Side-chain swaps in a minibinder against a STAS domain protein

The target is a STAS domain-containing protein from Bacteroidota: MQEFFKDKSAHVYYDATLDTLFLVYTGKVQNDQQFITINTAVLAAFTKLNTQKFVADIRKMGIISVASQNWVIANLLPGMVKHLKGKMLYHAQVVDPSEILSKVSANNIKDRSKQVATGFEVVQFSDEEKLKEYLKSVD

The starting design is a helical minibinder of 86 residues: SYQEDSDEIQELGYGVNELIGNLRDQEEGEPDQAKLSAIIKKAQEDLAKLAKIMKRASPYLQKLIRAIQKDANKLIRDVRRFQREN

Computed backbone of the complex, before any changes:
């Protein structure tokens, strides 16, 4: 595991076994500045790697502002797509079906992300084993 | 509209997350009773706004509001407990 960022709310690391960059929220995001700091670190990490796979585990993230959602669509995902230079971005979200506050933000991002690139779609999982199956299937 | 209500609910929920963070800052630093009381007042204002939206909200938005209300009420209890202990 190669760690790129850690604070009270998030952990960003690369898992070489899965060839995947992980963003794992470990607590609720307090404000837009913290959200942007975390996700700027994610983009920076992604551009240092050769992986096509990015997983956001948002089960503990809580709700985020409309402005933070807009930042993901305008900056994070397009930046990852640009780094891949025509290769597909494989992006998954880990969601908790019982956590409606984080789910509303995740669903908004998933719906709006379709415009980021032709054929691009965020895939959602609530089962870690199904997530691993997906990540191996897109190798 | 649905979208306007959804946006307002999301902003209120995010505001409650900020208040939870403000309590955490008080717990990790030097407590200030005036700031702790301000957290309660702001959370109560947010609860009042959510109750008003609840009267017109769709079933899905009502679920969002109830989740935020739960967080805000827990926050108020936690702030009051912290005030008593410090």
């Amino acid at each position: 595991m190669q760690e790129f960022f850690k604070d009270k709310s998030a952990h960003v690391y690369y898992d070489a076994t899965l060839d995947t960059l992980f963003l794992v929220y470990t607590g609720k995001v307090q404000n837009d500045q913290q959200f942007i700091t975390i996700n700027t670190a994610v983009l920076a990490a992604f551009t240092k790697l050769n992986t096509q796979k990015f997983v956001a585990d948002i089960r503990k993230m809580g709700i985020i502002s409309v402005a933070s959602q807009n930042w993901v669509i305008a900056n994070l995902l397009p930046g990852m797509v640009k780094h891949l230079k025509g290769k597909m971005l494989y992006h998954a979200q880990v969601v908790d079906p019982s956590e409606i506050l984080s789910k509303v933000s995740a669903n908004n991002i998933k719906d709006r992300s379709k415009q980021v690139a032709t054929g691009f779609e965020v895939v959602q999982f609530s089962d870690e084993e199904k997530l691993k199956e997906y990540l191996k299937s897109v190798d | 509209s649905y979208q306007e209500d959804s946006d307002e609910i999301q902003e209120l929920g995010y505001g409650v997350n900020e208040l939870i963070g403000n309590l955490r800052d008080q717990e990790e630093g030097e407590p200030d009773q005036a700031k702790l009381s301000a957290i309660i007042k702001k959370a109560q204002e947010d609860l009042a706004k959510l109750a008003k939206i609840m009267k017109r909200a769709s079933p899905y938005l009502q679920k969002l509001i109830r989740a935020i209300q739960k967080d805000a009420n827990k926050l108020i209890r936690d702030v009051r407990r912290f005030q008593r202990e410090n």

The site combines target loop residues, including K28 to N31 and I63 to S65, with helical ones, including V66, Q69, I100, L101, V104 and N108. Binder helix 1 runs along the loops, while helix 3 faces the target's hydrophobic I100, L101 and V104. All structures and binding outcomes here are computed, with nothing measured. Each design makes a swap in the template, meaning the best design so far, and is compared with it.

1. What does E11->N do in binder helix 1? Prediction: computed binding goes up, and this design becomes the template. Both glutamate and asparagine hydrogen-bond to the backbone of target V66, but binder D7 and Q10 now pack against that valine too. The shorter, neutral side chain may let this stretch of helix settle closer.

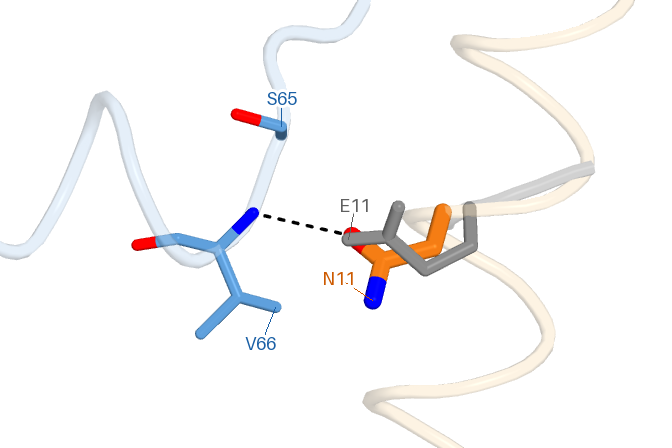
E11->N beside target S65 and V66, with the old side chain gray, the new one orange and target residues blue. In every panel, a dashed line is a polar contact in that particular model; the text counts only contacts that most of the models share.

2. How does D7->N fare, a turn earlier in the helix? Prediction: the ranking hardly moves, so the template keeps D7. Either side chain rests against target V66. Their shapes are similar, which suggests that this contact has little need of the negative charge.

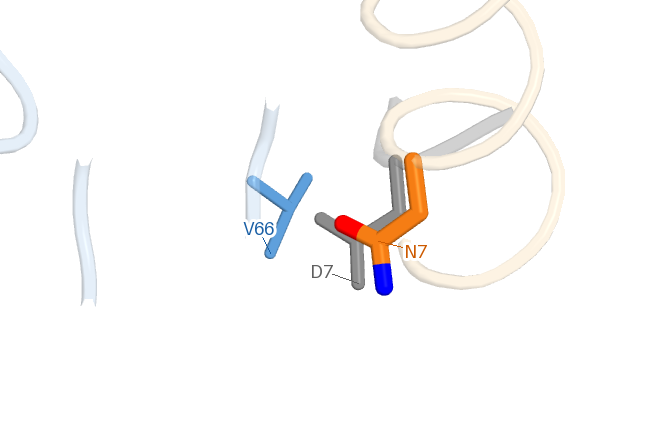
D7->N beside target V66.

3. What happens when G13->K adds a side chain to helix 1? Prediction: the design ranks far lower and is set aside. The glycine only grazes target I63, and the lysine variant has no reliable modelled placement. A long, charged residue may be hard to accommodate beside that hydrophobic side chain.

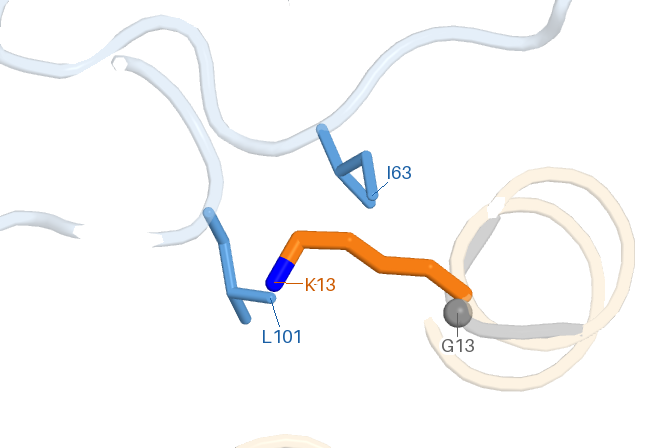
G13->K laid onto the template's pose, with target I63 and L101.

4. What about lysine at the next position, Y14->K? Prediction: computed binding goes down sharply, and the template stands. The tyrosine packs against target N31, D32, I64 and S65, hydrogen-bonding to the backbones of N31 and D32 and to the D32 side chain. With lysine, the binder cannot be placed with confidence. A flexible, charged chain may be costly to bury between these loops, even near an aspartate.

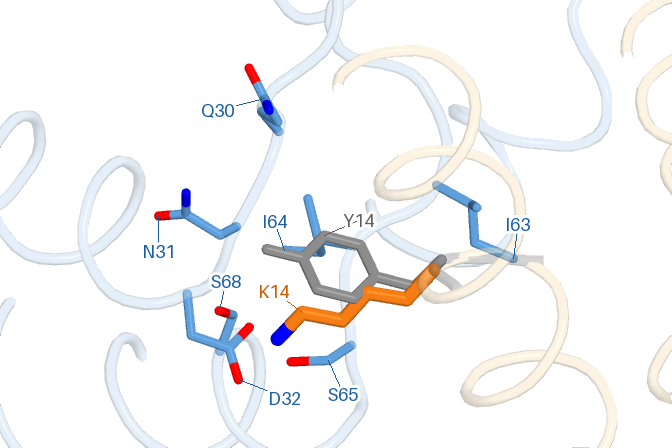
Y14->K laid onto the template's pose, with target N31, D32, I64 and S65 among its neighbors.

5. Where does Y14->H, a smaller aromatic ring, leave the design? Prediction: far lower in the ranking, so the swap is dropped. The pose is again uncertain, leaving no way to say which of tyrosine's loop contacts survive. Histidine is more polar and has less reach, and aromatic character alone appears insufficient here.

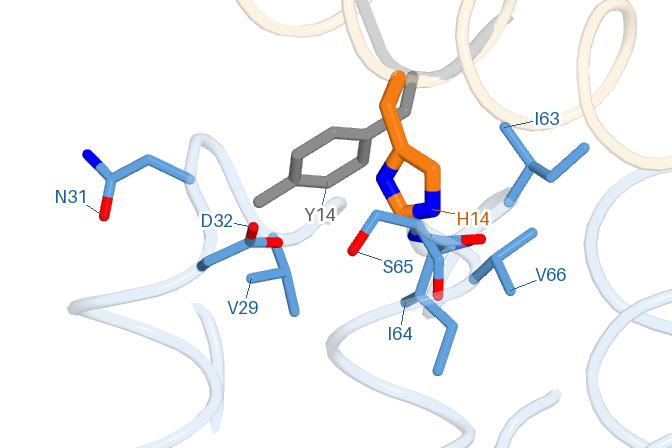
Y14->H overlaid on the template's pose, near target N31, D32, I64 and S65.

6. What follows from I68->L in helix 3? Prediction: computed binding falls steeply, and the template retains I68. Isoleucine lies against target L101, whereas the leucine variant yields no dependable pose. The two residues are equally large but branch differently, so shape may matter, either against the target or within the binder's own fold.

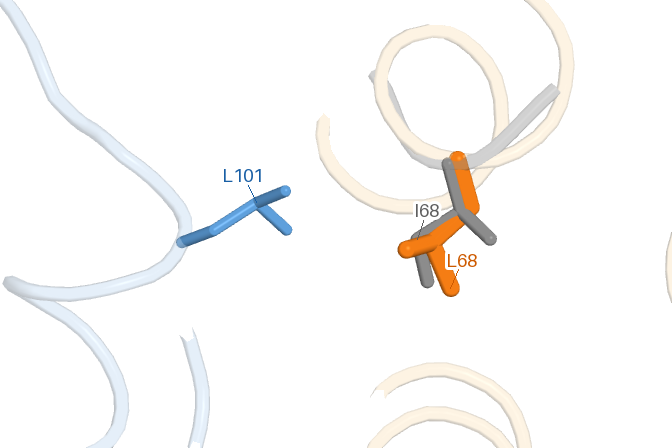
I68->L overlaid on the template's pose, with target L101.

7. What does a charge reversal, R24->D, do in helix 1? Prediction: the design ranks higher and becomes the template, now carrying E11->N + R24->D. Neither residue touches the target consistently, so contacts do not explain the gain. Longer-range electrostatics is one possibility, since the site includes target K8 and K28.

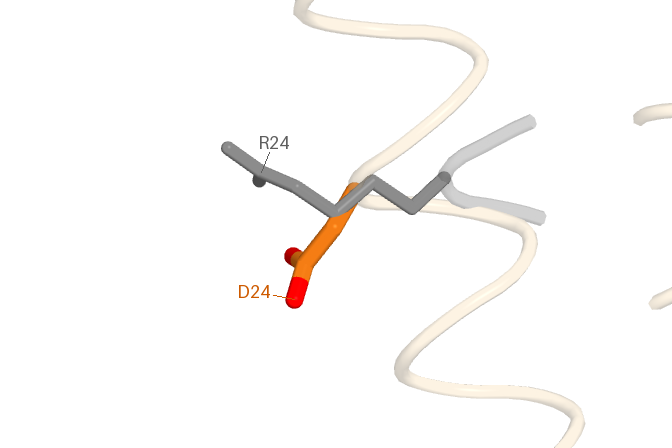
R24->D, with no target residue close enough to be drawn.

8. How does N11->T, one small polar residue for another, compare? Prediction: computed binding goes down, and N11 stays. In the current template, asparagine both packs against target V66 and hydrogen-bonds to its backbone. Threonine makes no lasting contact, and binder D7 also loses touch with that valine. Its hydroxyl probably cannot reach as far as the amide does.

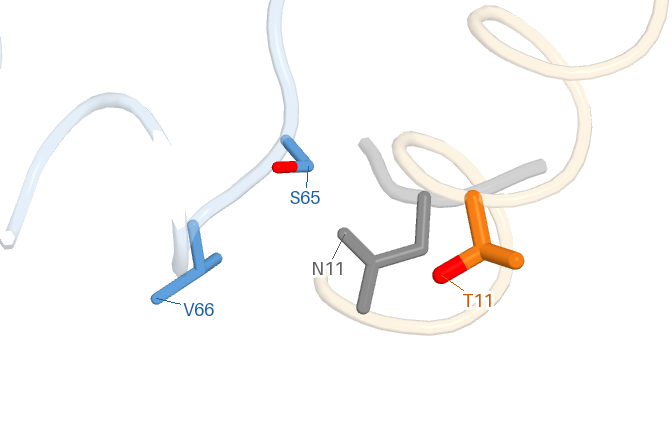
N11->T beside target S65 and V66.

9. What comes of a larger hydrophobic residue in helix 3, L64->F? Prediction: this design ranks far below the template and is not kept. Leucine sits against target I100 and V104. Phenylalanine touches these plus target I63 and L101, but binder Y14 loses its hydrogen bond to the target N31 backbone. The ring may shift the binder enough to disturb helix 1, despite making broader contact locally.

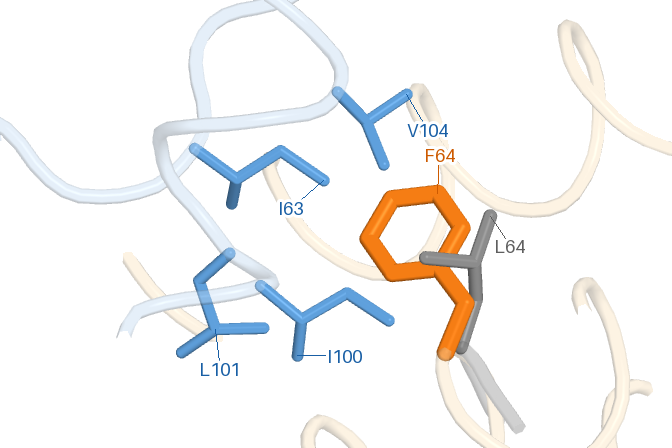
L64->F among target I63, I100, L101 and V104.

10. And D71->T, farther along helix 3? Prediction: a large drop in computed binding, so D71 remains. Aspartate forms a salt bridge with target K28, while threonine only brushes target K28 and L101. The bond from binder Y14 to the target N31 backbone also disappears. Losing the charge pair is the likeliest cause.

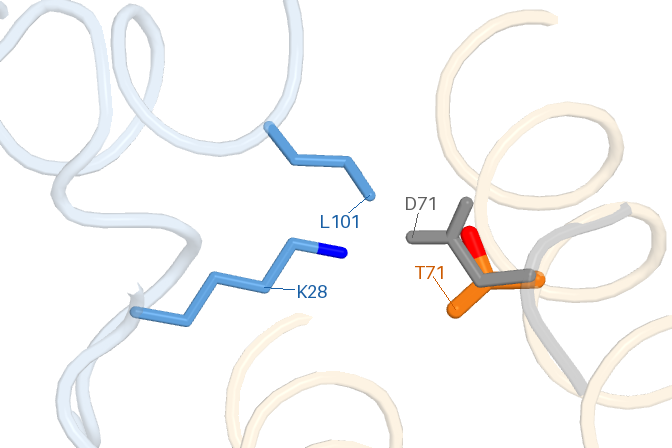
D71->T with target K28 and L101.

11. Back in helix 1, what is the effect of Q10->R? Prediction: the design ranks much lower, and the template is unchanged. Glutamine packs against target I63 and V66 and hydrogen-bonds to target Q69 and N108. Of these, arginine keeps only I63. Binder Y14 gains contacts with target I63 and S68, and binder N17 with the target V29 backbone. However, binder D7 leaves target V66, and binder N11 and Y14 lose their bonds to the target V66 and N31 backbones, respectively. The long, charged side chain seems to unsettle the helix's fit.

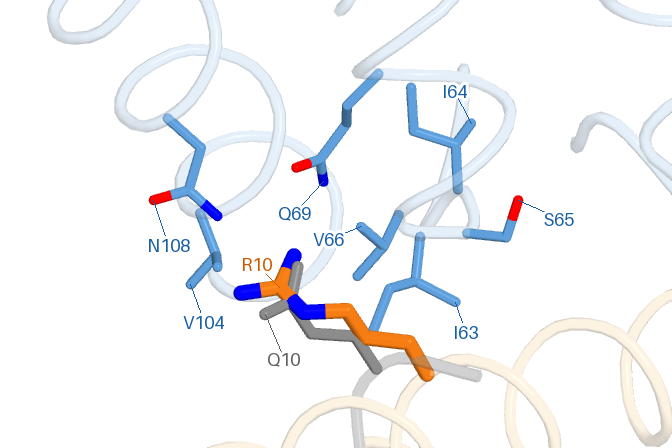
Q10->R with nearby target residues, including I63, V66, Q69 and N108.

12. What if that position takes a ring, Q10->F? Prediction: computed binding goes down by a wide margin, and Q10 is retained. Phenylalanine packs against target I63, V104 and N108, and binder Y60 gains contact with target V104. The ring cannot reproduce glutamine's hydrogen bonds to target Q69 and N108. Arginine lost them too, which suggests they matter more than added packing.

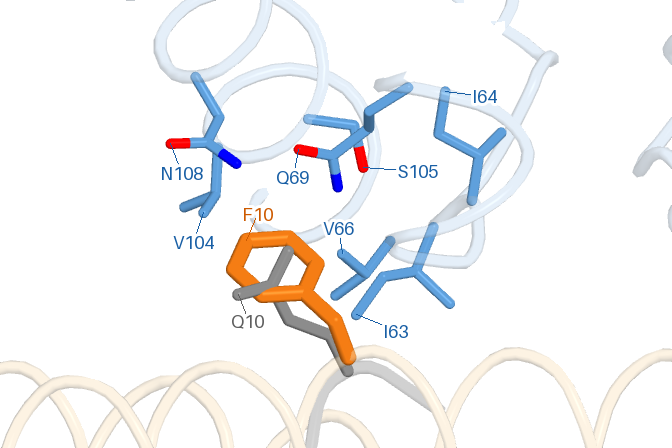
Q10->F with nearby target residues, including I63, Q69, V104 and N108.

13. What happens when Y14->A leaves a methyl group in place of tyrosine? Prediction: computed binding goes up greatly, and the swap joins the template. Tyrosine had contacted target V29 through D32, as well as I64 and S65. Alanine keeps just the I64 and S65 packing, while binder E18 gains a backbone-to-backbone hydrogen bond with target Q30. A small side chain may let the helix approach the loop. Lysine and histidine, on this reading, offered neither tyrosine's fit nor alanine's compactness.

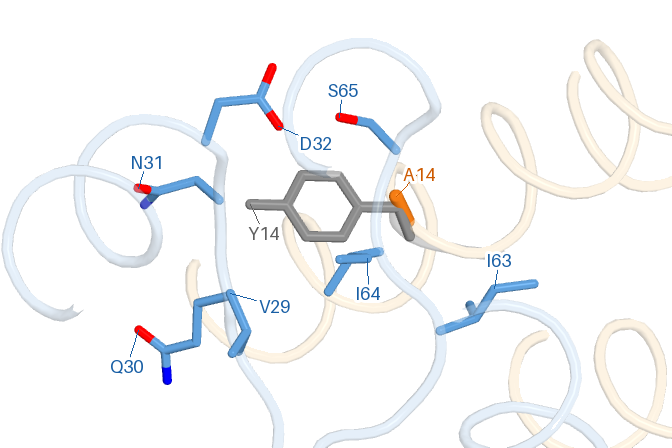
Y14->A with target V29 to D32 and I63 to S65.

14. How does removing a charge from helix 1 with E18->Q play out? Prediction: the design ranks about level, and the template keeps E18. Both residues pack against target N31 and make the same backbone bond with target Q30. That bond uses main-chain atoms, which may explain why the charge matters so little.

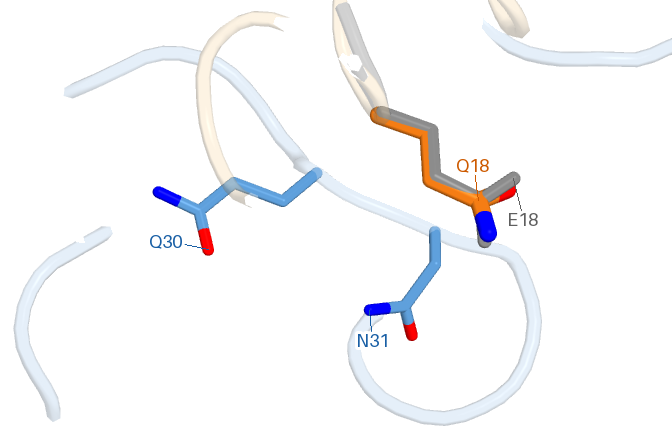
E18->Q beside target Q30 and N31.

15. What does K70->R change in helix 3? Prediction: computed binding holds about steady, and the swap is not adopted. Neither side chain has a persistent partner on the target, and both are positive, so the interface probably sees little difference.

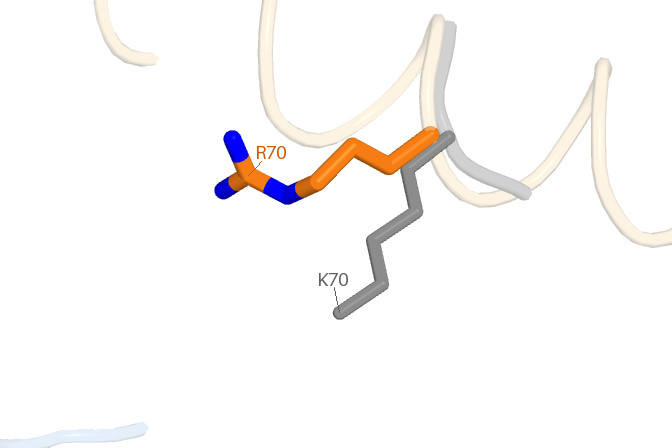
K70->R, with no target residue near enough to be shown.

16. How does a longer, polar residue fare in helix 3 with A67->Q? Prediction: it ranks about the same, leaving A67 in the template. Both residues lie against target L101, and in the variant binder L64 touches it as well. There seems to be room for glutamine, though the extra contact brings no clear benefit.

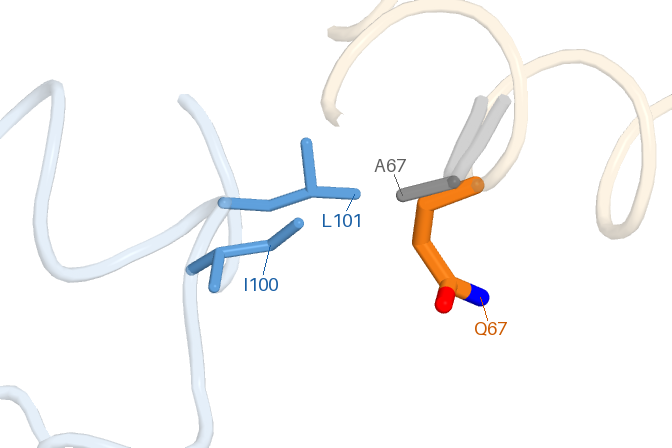
A67->Q beside target I100 and L101.

17. What about K41->R, in helix 2? Prediction: computed binding is essentially unchanged, and so is the template. Neither lysine nor arginine makes sustained contact with the target. The result is consistent with a charge-preserving swap away from the binding face.

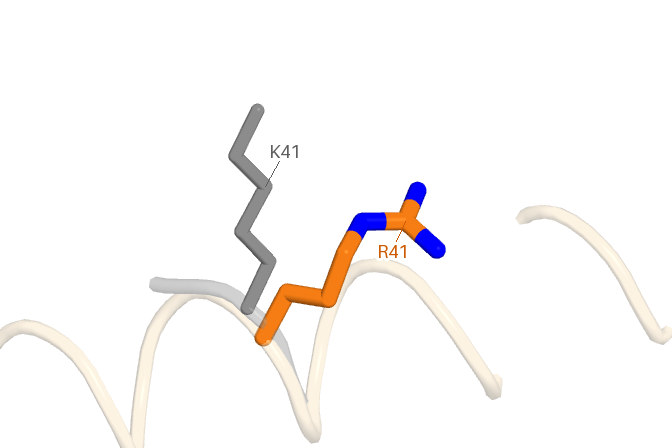
K41->R, with no target residue within drawing distance.

18. Where does an aromatic residue, N11->Y, place the design? Prediction: it ranks lower, and the template holds on to N11. Tyrosine loses asparagine's packing and backbone hydrogen bond at target V66 and finds no stable replacement. Binder Q10 picks up contact with that valine, but binder A14 parts from target I64, and binder E18 from target N31. As with threonine, the missing bond is a plausible cause, and the bulk may also displace the helix.

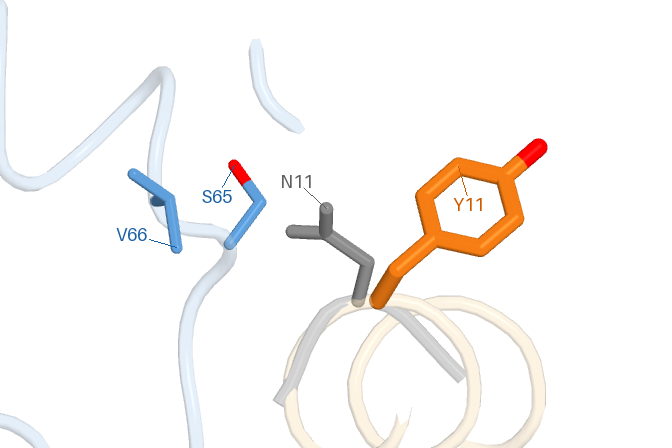
N11->Y beside target S65 and V66.

19. What results from shortening a helix 1 side chain with E18->S? Prediction: computed binding stays much the same, and E18 remains. Serine gives up the packing against target N31 but still hydrogen-bonds to the target Q30 backbone. Glutamate, glutamine and serine all maintain a link to that backbone, which may be why they rank alike.

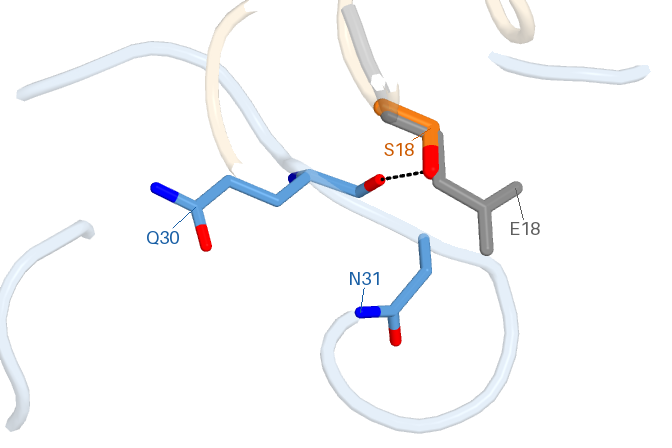
E18->S beside target Q30 and N31.

The best overall is design 13, carrying E11->N + Y14->A + R24->D. It ranks far higher than the starting design, and its interface is predicted with confidence.

Its sequence is: SYQEDSDEIQNLGAGVNELIGNLDDQEEGEPDQAKLSAIIKKAQEDLAKLAKIMKRASPYLQKLIRAIQKDANKLIRDVRRFQREN

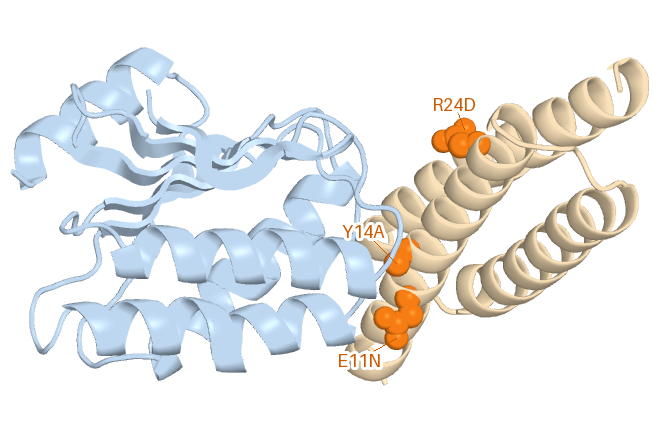
The whole final complex, with the target pale blue, the binder pale orange and the side chains changed by E11->N + Y14->A + R24->D as orange spheres.

What, then, does this target want from a binder? Along binder helix 1, the predictions favor neutral amides placed to make hydrogen bonds: Q10 to target Q69 and N108, and N11 to the target V66 backbone. Binder N17 also bonds to the target I63 backbone, although no swap tests it. At binder position 14 they favor alanine against target I64 and S65, accompanied by a bond from binder position 18 to the target Q30 backbone.

Along helix 3, they favor aliphatic side chains of particular shapes, with binder L64 on target I100 and V104 and binder I68 on target L101, together with an acidic D71 opposite target K28. Binder Y60 and K63, both untested, also rest against target I100. Aspartate is preferred to arginine at binder position 24, for reasons the contacts leave open, while positions 7, 18, 41, 67 and 70 tolerate the swaps tried.

The predictions argue against lysine at binder position 13, lysine or histidine at 14, phenylalanine at 64 and leucine at 68. They also disfavor giving up the amide hydrogen bonds at positions 10 and 11 or the salt bridge at 71.